# Design review: a nanobody against a Deinococcus MarR family regulator

A glutamate on an acidic helix sits at the centre of this site, with more carboxylates a turn further along and a proline and a histidine just before it. The target is a DNA-binding MarR family transcriptional regulator from Deinococcus, and the binder is a 125-residue nanobody.

Target sequence: MSRVLTQAEARVLRALRDGAELTRHTRVERGPYYLMQGRRLSMPLVKQLEEKRLIAPDQSRGSTTTSYTLTPAGHEALEDLQEG

Starting nanobody: EVQLVESGGGVVQPGGSLRLSCAASGFTVSTRNMYWYRQAAGIERELIAAIFTRGNPYYVDSVKGRFTISRDNSENTMYLQMNSLRAEDTGLYYCARRDGPGSSAGYGGPGLRSWGQGTLVTVSS

In silico complex, binder last:
Amino acid sequence: MSRVLTQAEARVLRALRDGAELTRHTRVERGPYYLMQGRRLSMPLVKQLEEKRLIAPDQSRGSTTTSYTLTPAGHEALEDLQEG
Amino acid sequence: EVQLVESGGGVVQPGGSLRLSCAASGFTVSTRNMYWYRQAAGIERELIAAIFTRGNPYYVDSVKGRFTISRDNSENTMYLQMNSLRAEDTGLYYCARRDGPGSSAGYGGPGLRSWGQGTLVTVSS
Repeated sequence: MSRVLTQAEARVLRALRDGAELTRHTRVERGPYYLMQGRRLSMPLVKQLEEKRLIAPDQSRGSTTTSYTLTPAGHEALEDLQEG
Repeated sequence: EVQLVESGGGVVQPGGSLRLSCAASGFTVSTRNMYWYRQAAGIERELIAAIFTRGNPYYVDSVKGRFTISRDNSENTMYLQMNSLRAEDTGLYYCARRDGPGSSAGYGGPGLRSWGQGTLVTVSS
């Protein structure tokens, strides 16, 4: 079974590699939401990347905000995707 | 054939510094992801730092701000500068090269690595 990244996954990993910030924001009485470059990312997309261990939470930015980092596995996955 | 030879280990007091070298042959260090692992007695090897083909580094939390990974293509060598050393940094330090693409073995794991022999770092008062 191949472990191929979807286009949406690849876009997130490339953005992180290139310095974009991905943050999780927690809320009272609602589930968290995720922002990257001022845009909301779907929770399933972020959870899928986290389950594959391609991204991981890095540091808290306050009581309700956590940033994410690209893991070594995430870097490797992008390299395998390289258009050349 | 691929070879990796670590050097620079030794005995140092807490708070001291060491620079480890990983001399490579059989490939160019900038063409592959390169890693530093360490192994304390009775423990599995742990990743501590990486330098990716683009030149960007990665560090685990326990060494951030104290260790710096780098490479020098003219010497075909990767380095680990270790500052503010602590007793818990004691161990056998290995450099490693990423050998192949991810597959059923997954990404980020140690199974697709070429390894050096290791160089011993002892931090003691």

All structures and outcomes here are computed predictions, untested by experiment. Numbering runs sequentially along each chain and follows no antibody scheme.

The central glutamate is the target's E76, initially met by the binder's Y35, R98, Y107, G108 and R113. Nearby, the binder's L47, F52 and Y58 rest against the target's P72. Each round makes one replacement in the parent, the best design so far.

## Round 1: R54G

For R54G, the predicted outcome is a loss of affinity. In the parent, this CDR2 arginine lies against the target's R17 despite their like charges. The variant has no reliable pose, but lost packing or a more flexible loop may outweigh any relief from repulsion. R54 stays.

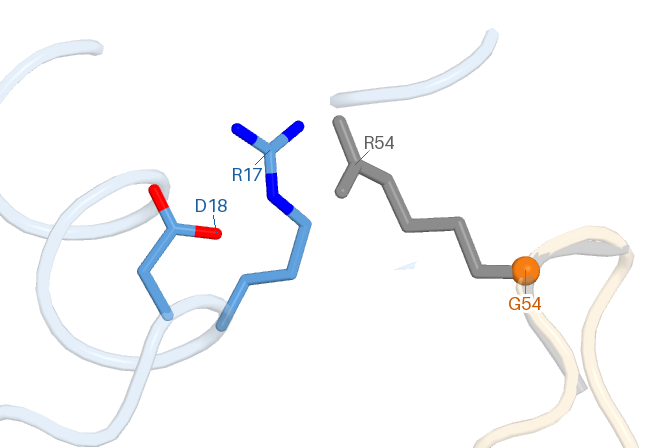
R54G laid onto the parent's pose, with the old side chain gray, the new residue orange and the target's R17 and D18 blue. Here and below, any dashes link polar atoms that lie close in one sampled model; only those that persist from model to model count as bonds in the text.

## Round 2: R98I

The R98I variant is predicted to bind far less strongly than the parent. R98, in CDR3, presses against the target's E76 and forms salt bridges with E76, E79 and D80. Isoleucine cannot pair with these acids, which probably explains why no convincing complex emerges. R98 stays.

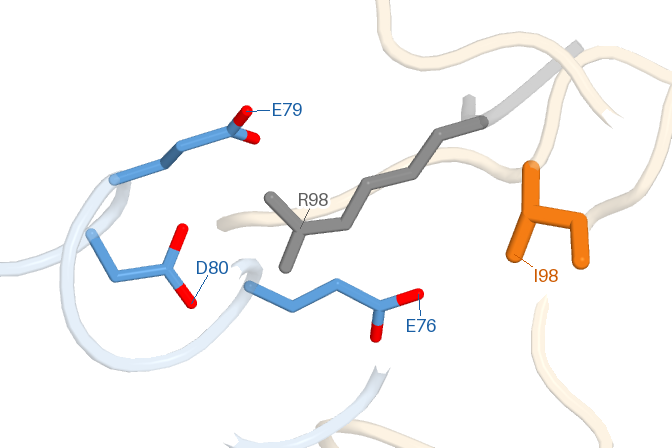
R98I laid onto the parent's pose beside the target's E76, E79 and D80.

## Round 3: N33R

Variant N33R is computed to be strongly affinity-lowering. N33, in CDR1, hydrogen bonds to the target's E79. Arginine might seem a natural partner for that acid, yet the variant cannot be placed with confidence, perhaps because the long side chain lacks room. The parent stands.

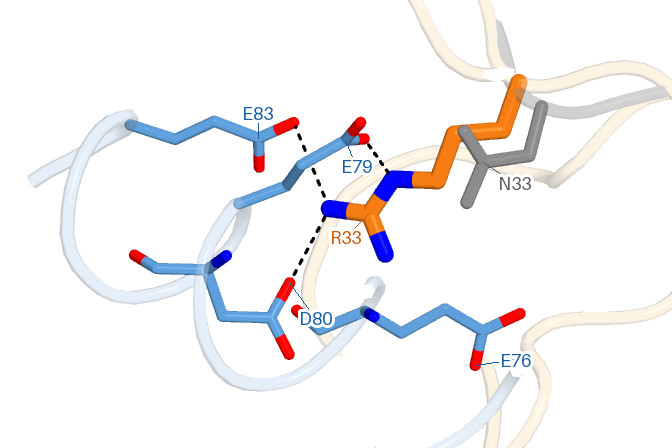
N33R with the target's E76, E79, D80 and E83.

## Round 4: Y35N

Modelled binding deteriorates sharply after Y35N. The CDR1 tyrosine hydrogen bonds to the target's E76, whereas the variant has no dependable pose. Asparagine can also donate a hydrogen bond, but it is probably too short to reach. Y35 stays.

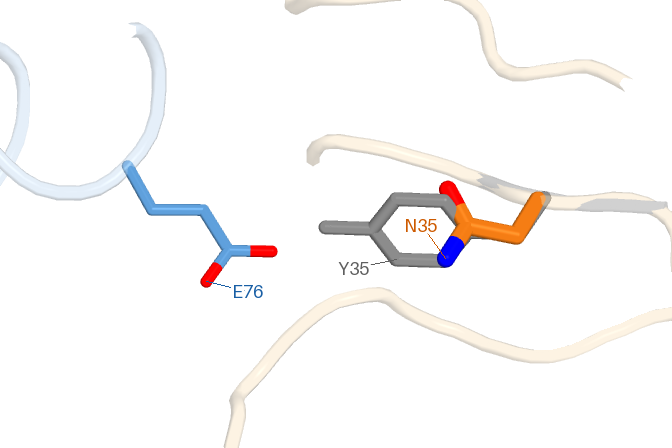
Y35N laid onto the parent's pose beside the target's E76.

## Round 5: G106D

The predicted effect of G106D on binding is neutral. This CDR3 glycine only grazes the target's R3, and the aspartate only grazes the target's E76. Elsewhere, the binder's N56 gains a hydrogen bond to the target's H75. Position 106 seems peripheral enough to tolerate the charge, but the replacement is not kept.

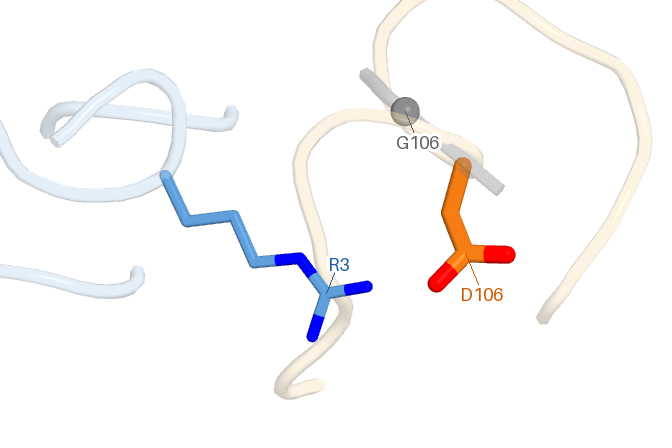
G106D with the target's R3.

## Round 6: Y35R

Y35R is flagged in the prediction as probably looser than the parent. It exchanges the tyrosine that hydrogen bonds to the target's E76 for a flexible cation, and no trustworthy pose results. Together with Y35N, this suggests that the ring's shape and the placement of its hydroxyl matter more than polarity or charge alone. Y35 again stays.

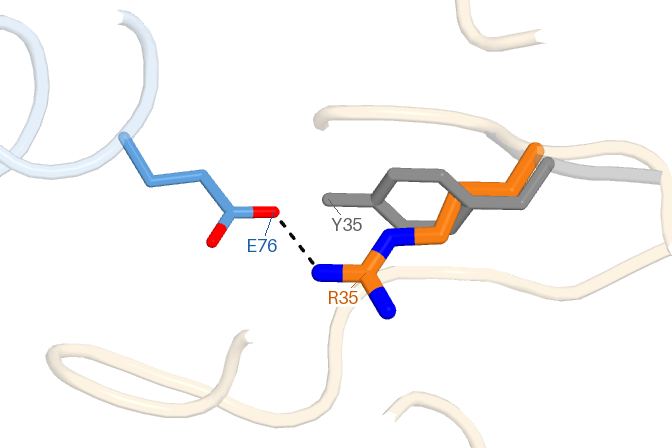
Y35R with the target's E76.

## Round 7: P57T

For P57T, the predicted outcome is a gain of affinity. Neither residue at this CDR2 position keeps a steady contact with the target. However, the neighbouring N56 gains a hydrogen bond to the backbone of the target's R17 and settles against its H75. The binder's Y107 trades packing on the target's A73, E76 and D80 for the target's K52.

Removing proline's backbone constraint may let CDR2 seat better. The P57T variant becomes the parent.

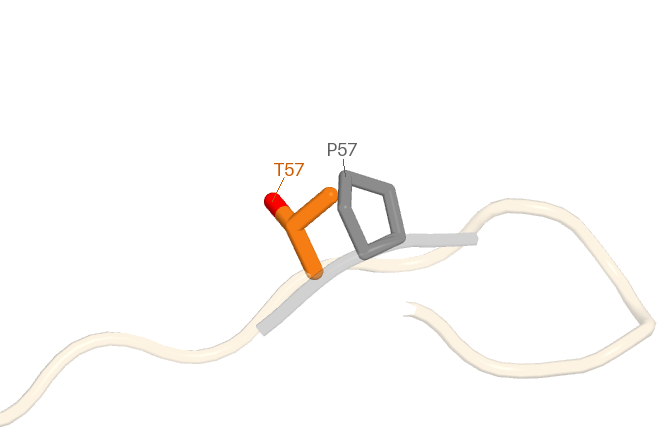
P57T, with no target residue close enough to draw.

## Round 8: S104G

The S104G variant is expected to bind about as strongly as the parent. Neither serine nor glycine holds a lasting contact from this CDR3 position. The binder's Y107 adds a backbone hydrogen bond to the target's R3, without evident benefit. S104 stays.

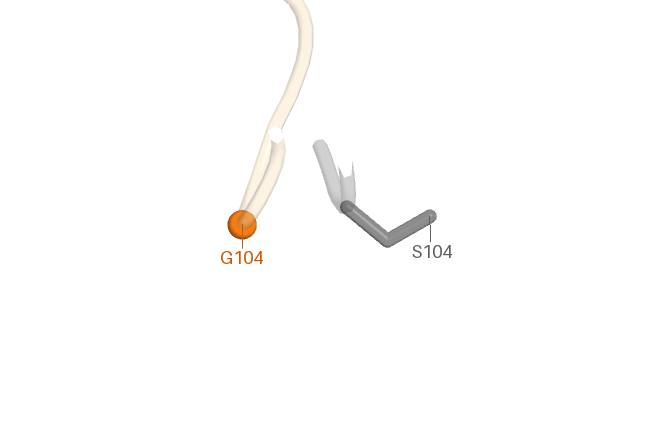
S104G, with no target residue near enough to show.

## Round 9: F52P

Variant F52P is computed to be affinity-preserving. The CDR2 phenylalanine covers the target's P72 and H75. Proline keeps only H75, while the binder's A50 takes up P72, so nonpolar packing shared between them may stand in for the aromatic ring. The contacts that the binder's N56 and Y107 gained in round 7 disappear. F52 stays.

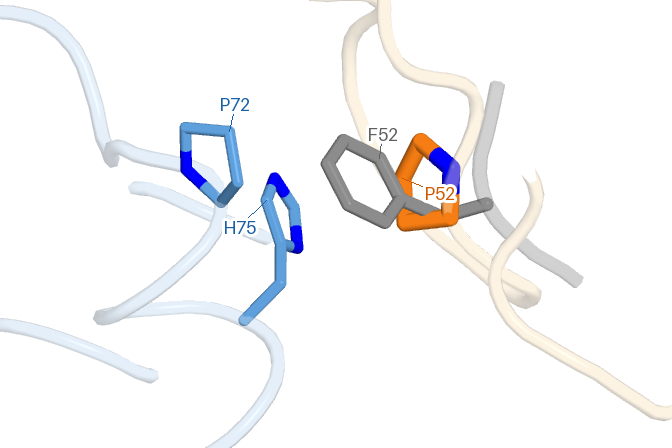
F52P with the target's P72 and H75.

## Round 10: F52H

Predicted binding deteriorates greatly after F52H. Histidine retains an aromatic ring where phenylalanine meets the target's P72 and H75, but the variant finds no reliable pose. Since proline is tolerated, polarity is a likelier cause than smaller size. The parent stands.

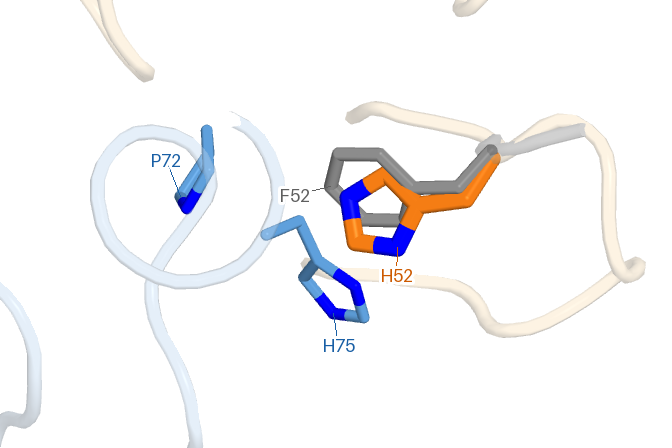
F52H laid onto the parent's pose beside the target's P72 and H75.

## Round 11: F52S

The computed effect of F52S on binding is a large reduction. Small, polar serine offers little to replace phenylalanine's packing against the target's P72 and H75, and the variant's placement is uncertain. This fits a need for nonpolar surface, and F52 stays.

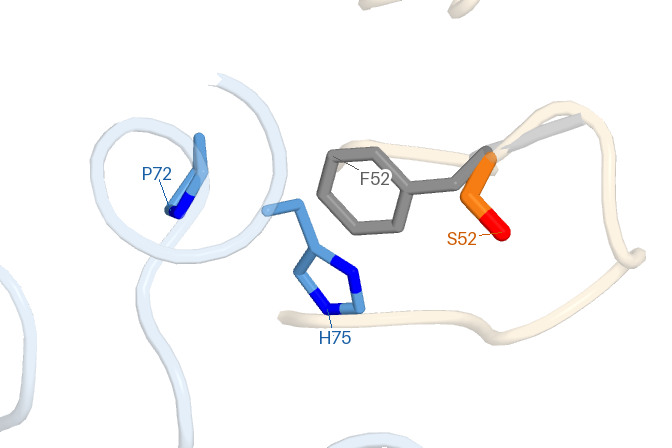
F52S laid onto the parent's pose beside the target's P72 and H75.

## Round 12: N33A

N33A is flagged in the prediction as probably tighter than the parent. Alanine gives up the hydrogen bond to the target's E79, now merely brushing it, and the pose shifts. The binder's F52 and T53 move against E79, with T53 supplying a hydrogen bond. In exchange, F52 leaves the target's P72, the binder's R54 loses a salt bridge to the target's D18, and its N56 loses the bond to the target's R17 backbone.

Read alongside N33R, this suggests that a small residue here leaves room for CDR2 to engage E79. N33A joins P57T in the parent.

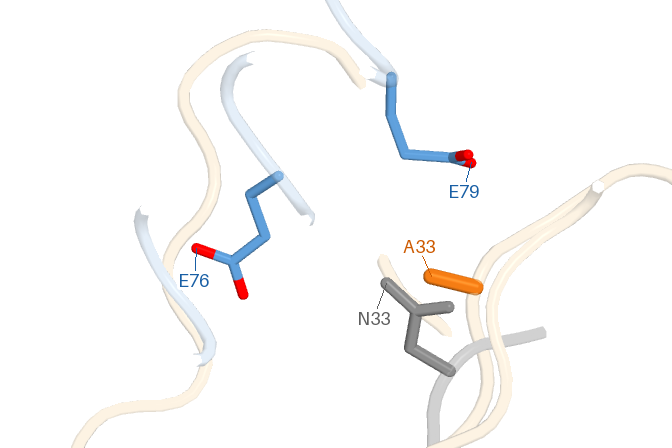
N33A with the target's E76 and E79.

## Round 13: R54E

For R54E, the predicted outcome is a loss of affinity. Glutamate could in principle pair with the target's R17, but it only skims R17 and E79, and arginine's packing is gone. The binder's F52 regains the target's P72, while its N56 loses a hydrogen bond to the target's H75. As with R54G, packing appears to count for more than removing the like charge. R54 stays.

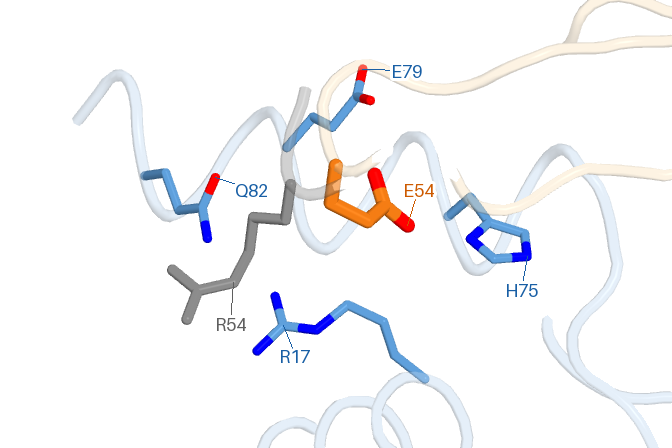
R54E with the target's R17, H75, E79 and Q82.

## Round 14: P101N

The P101N variant is predicted to bind more strongly than the parent. Old and new residues at this CDR3 position both make only glancing contact with the target's D80. Further along the loop, Y107 gains packing against the target's A73, E76 and A77, while the binder's A105 loses a backbone hydrogen bond to E76. Releasing the proline may help the loop lay its tyrosine along the helix. P101N is carried forward.

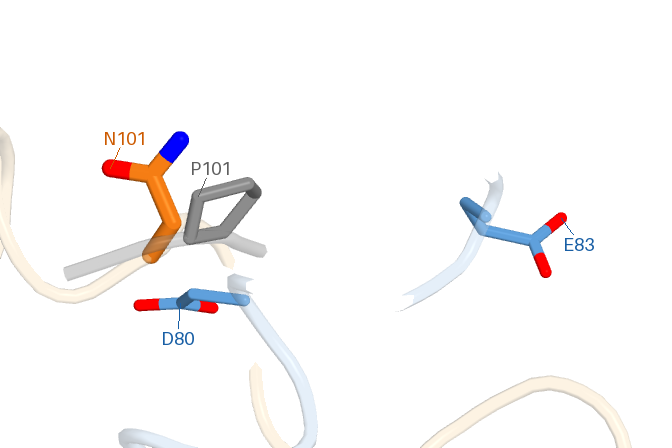
P101N with the target's D80 and E83.

## Round 15: T28A

Variant T28A is modelled as affinity-preserving. This CDR1 position has no persistent target contact before or after, which probably explains its tolerance. The binder's R54 picks up packing against the target's Q82, but the parent stands.

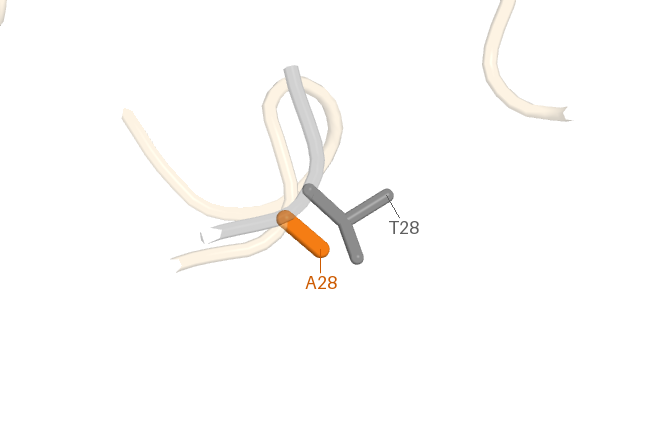
T28A, with no target residue close enough to draw.

## Round 16: F52N

Computed binding deteriorates steeply after F52N. In the current parent, phenylalanine lies against the target's H75 and E79, and with asparagine no credible pose remains. As with histidine and serine, a polar side chain seems a poor substitute for that packing. F52 stays.

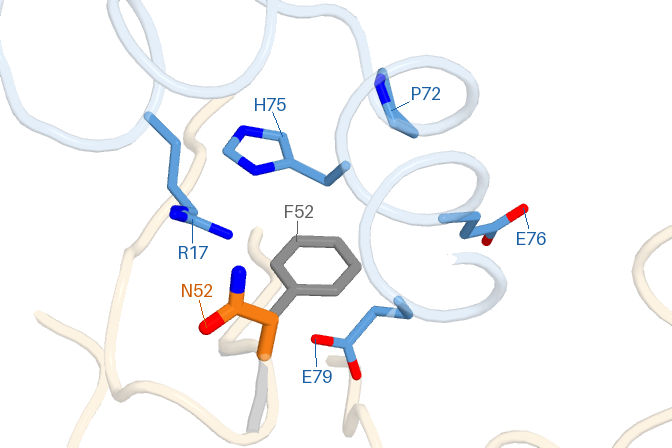
F52N laid onto the parent's pose beside the target's R17, P72, H75, E76 and E79.

## The best design and what the target wants

The best design carries N33A, P57T and P101N. It is predicted to bind far better than the start, with moderate confidence in its modelled interface.

Final nanobody: EVQLVESGGGVVQPGGSLRLSCAASGFTVSTRAMYWYRQAAGIERELIAAIFTRGNTYYVDSVKGRFTISRDNSENTMYLQMNSLRAEDTGLYYCARRDGNGSSAGYGGPGLRSWGQGTLVTVSS

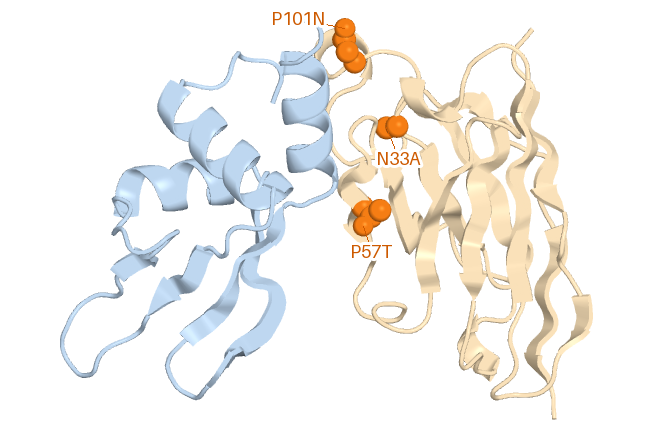
The final complex, with the target pale blue, the binder pale orange and the side chains of N33A, P57T and P101N as orange spheres.

The predictions favor a binder that surrounds the acidic helix with well-placed donors and cations. The target's E76 takes hydrogen bonds from the binder's Y35 and G108 backbone, and a salt bridge from R113. The binder's R98 lies against E76 and pairs with the target's D80, which also accepts hydrogen bonds from the binder's Y107 and G102 backbone. Of these positions, only 35 and 98 are varied, and they favor tyrosine and arginine respectively.

In CDR2, the predictions favor a nonpolar residue at 52 against the target's H75, and arginine at 54 against its R17. The binder's T53 and N56 hydrogen bond to the target's E79 and H75 respectively. In the unvaried framework, L47 and Y58 cover the target's P72, and K64 pairs with the target's D58.

Around these contacts, the predictions favor a small alanine at binder position 33, with threonine at 57 and asparagine at 101 in place of proline, all apparently acting indirectly. They disfavor polar residues at 52, glycine at 54, asparagine at 35 and isoleucine at 98. They also warn against relying on charge matching alone: arginine at 33 or 35 and glutamate at 54 all look complementary, yet each lowers predicted affinity.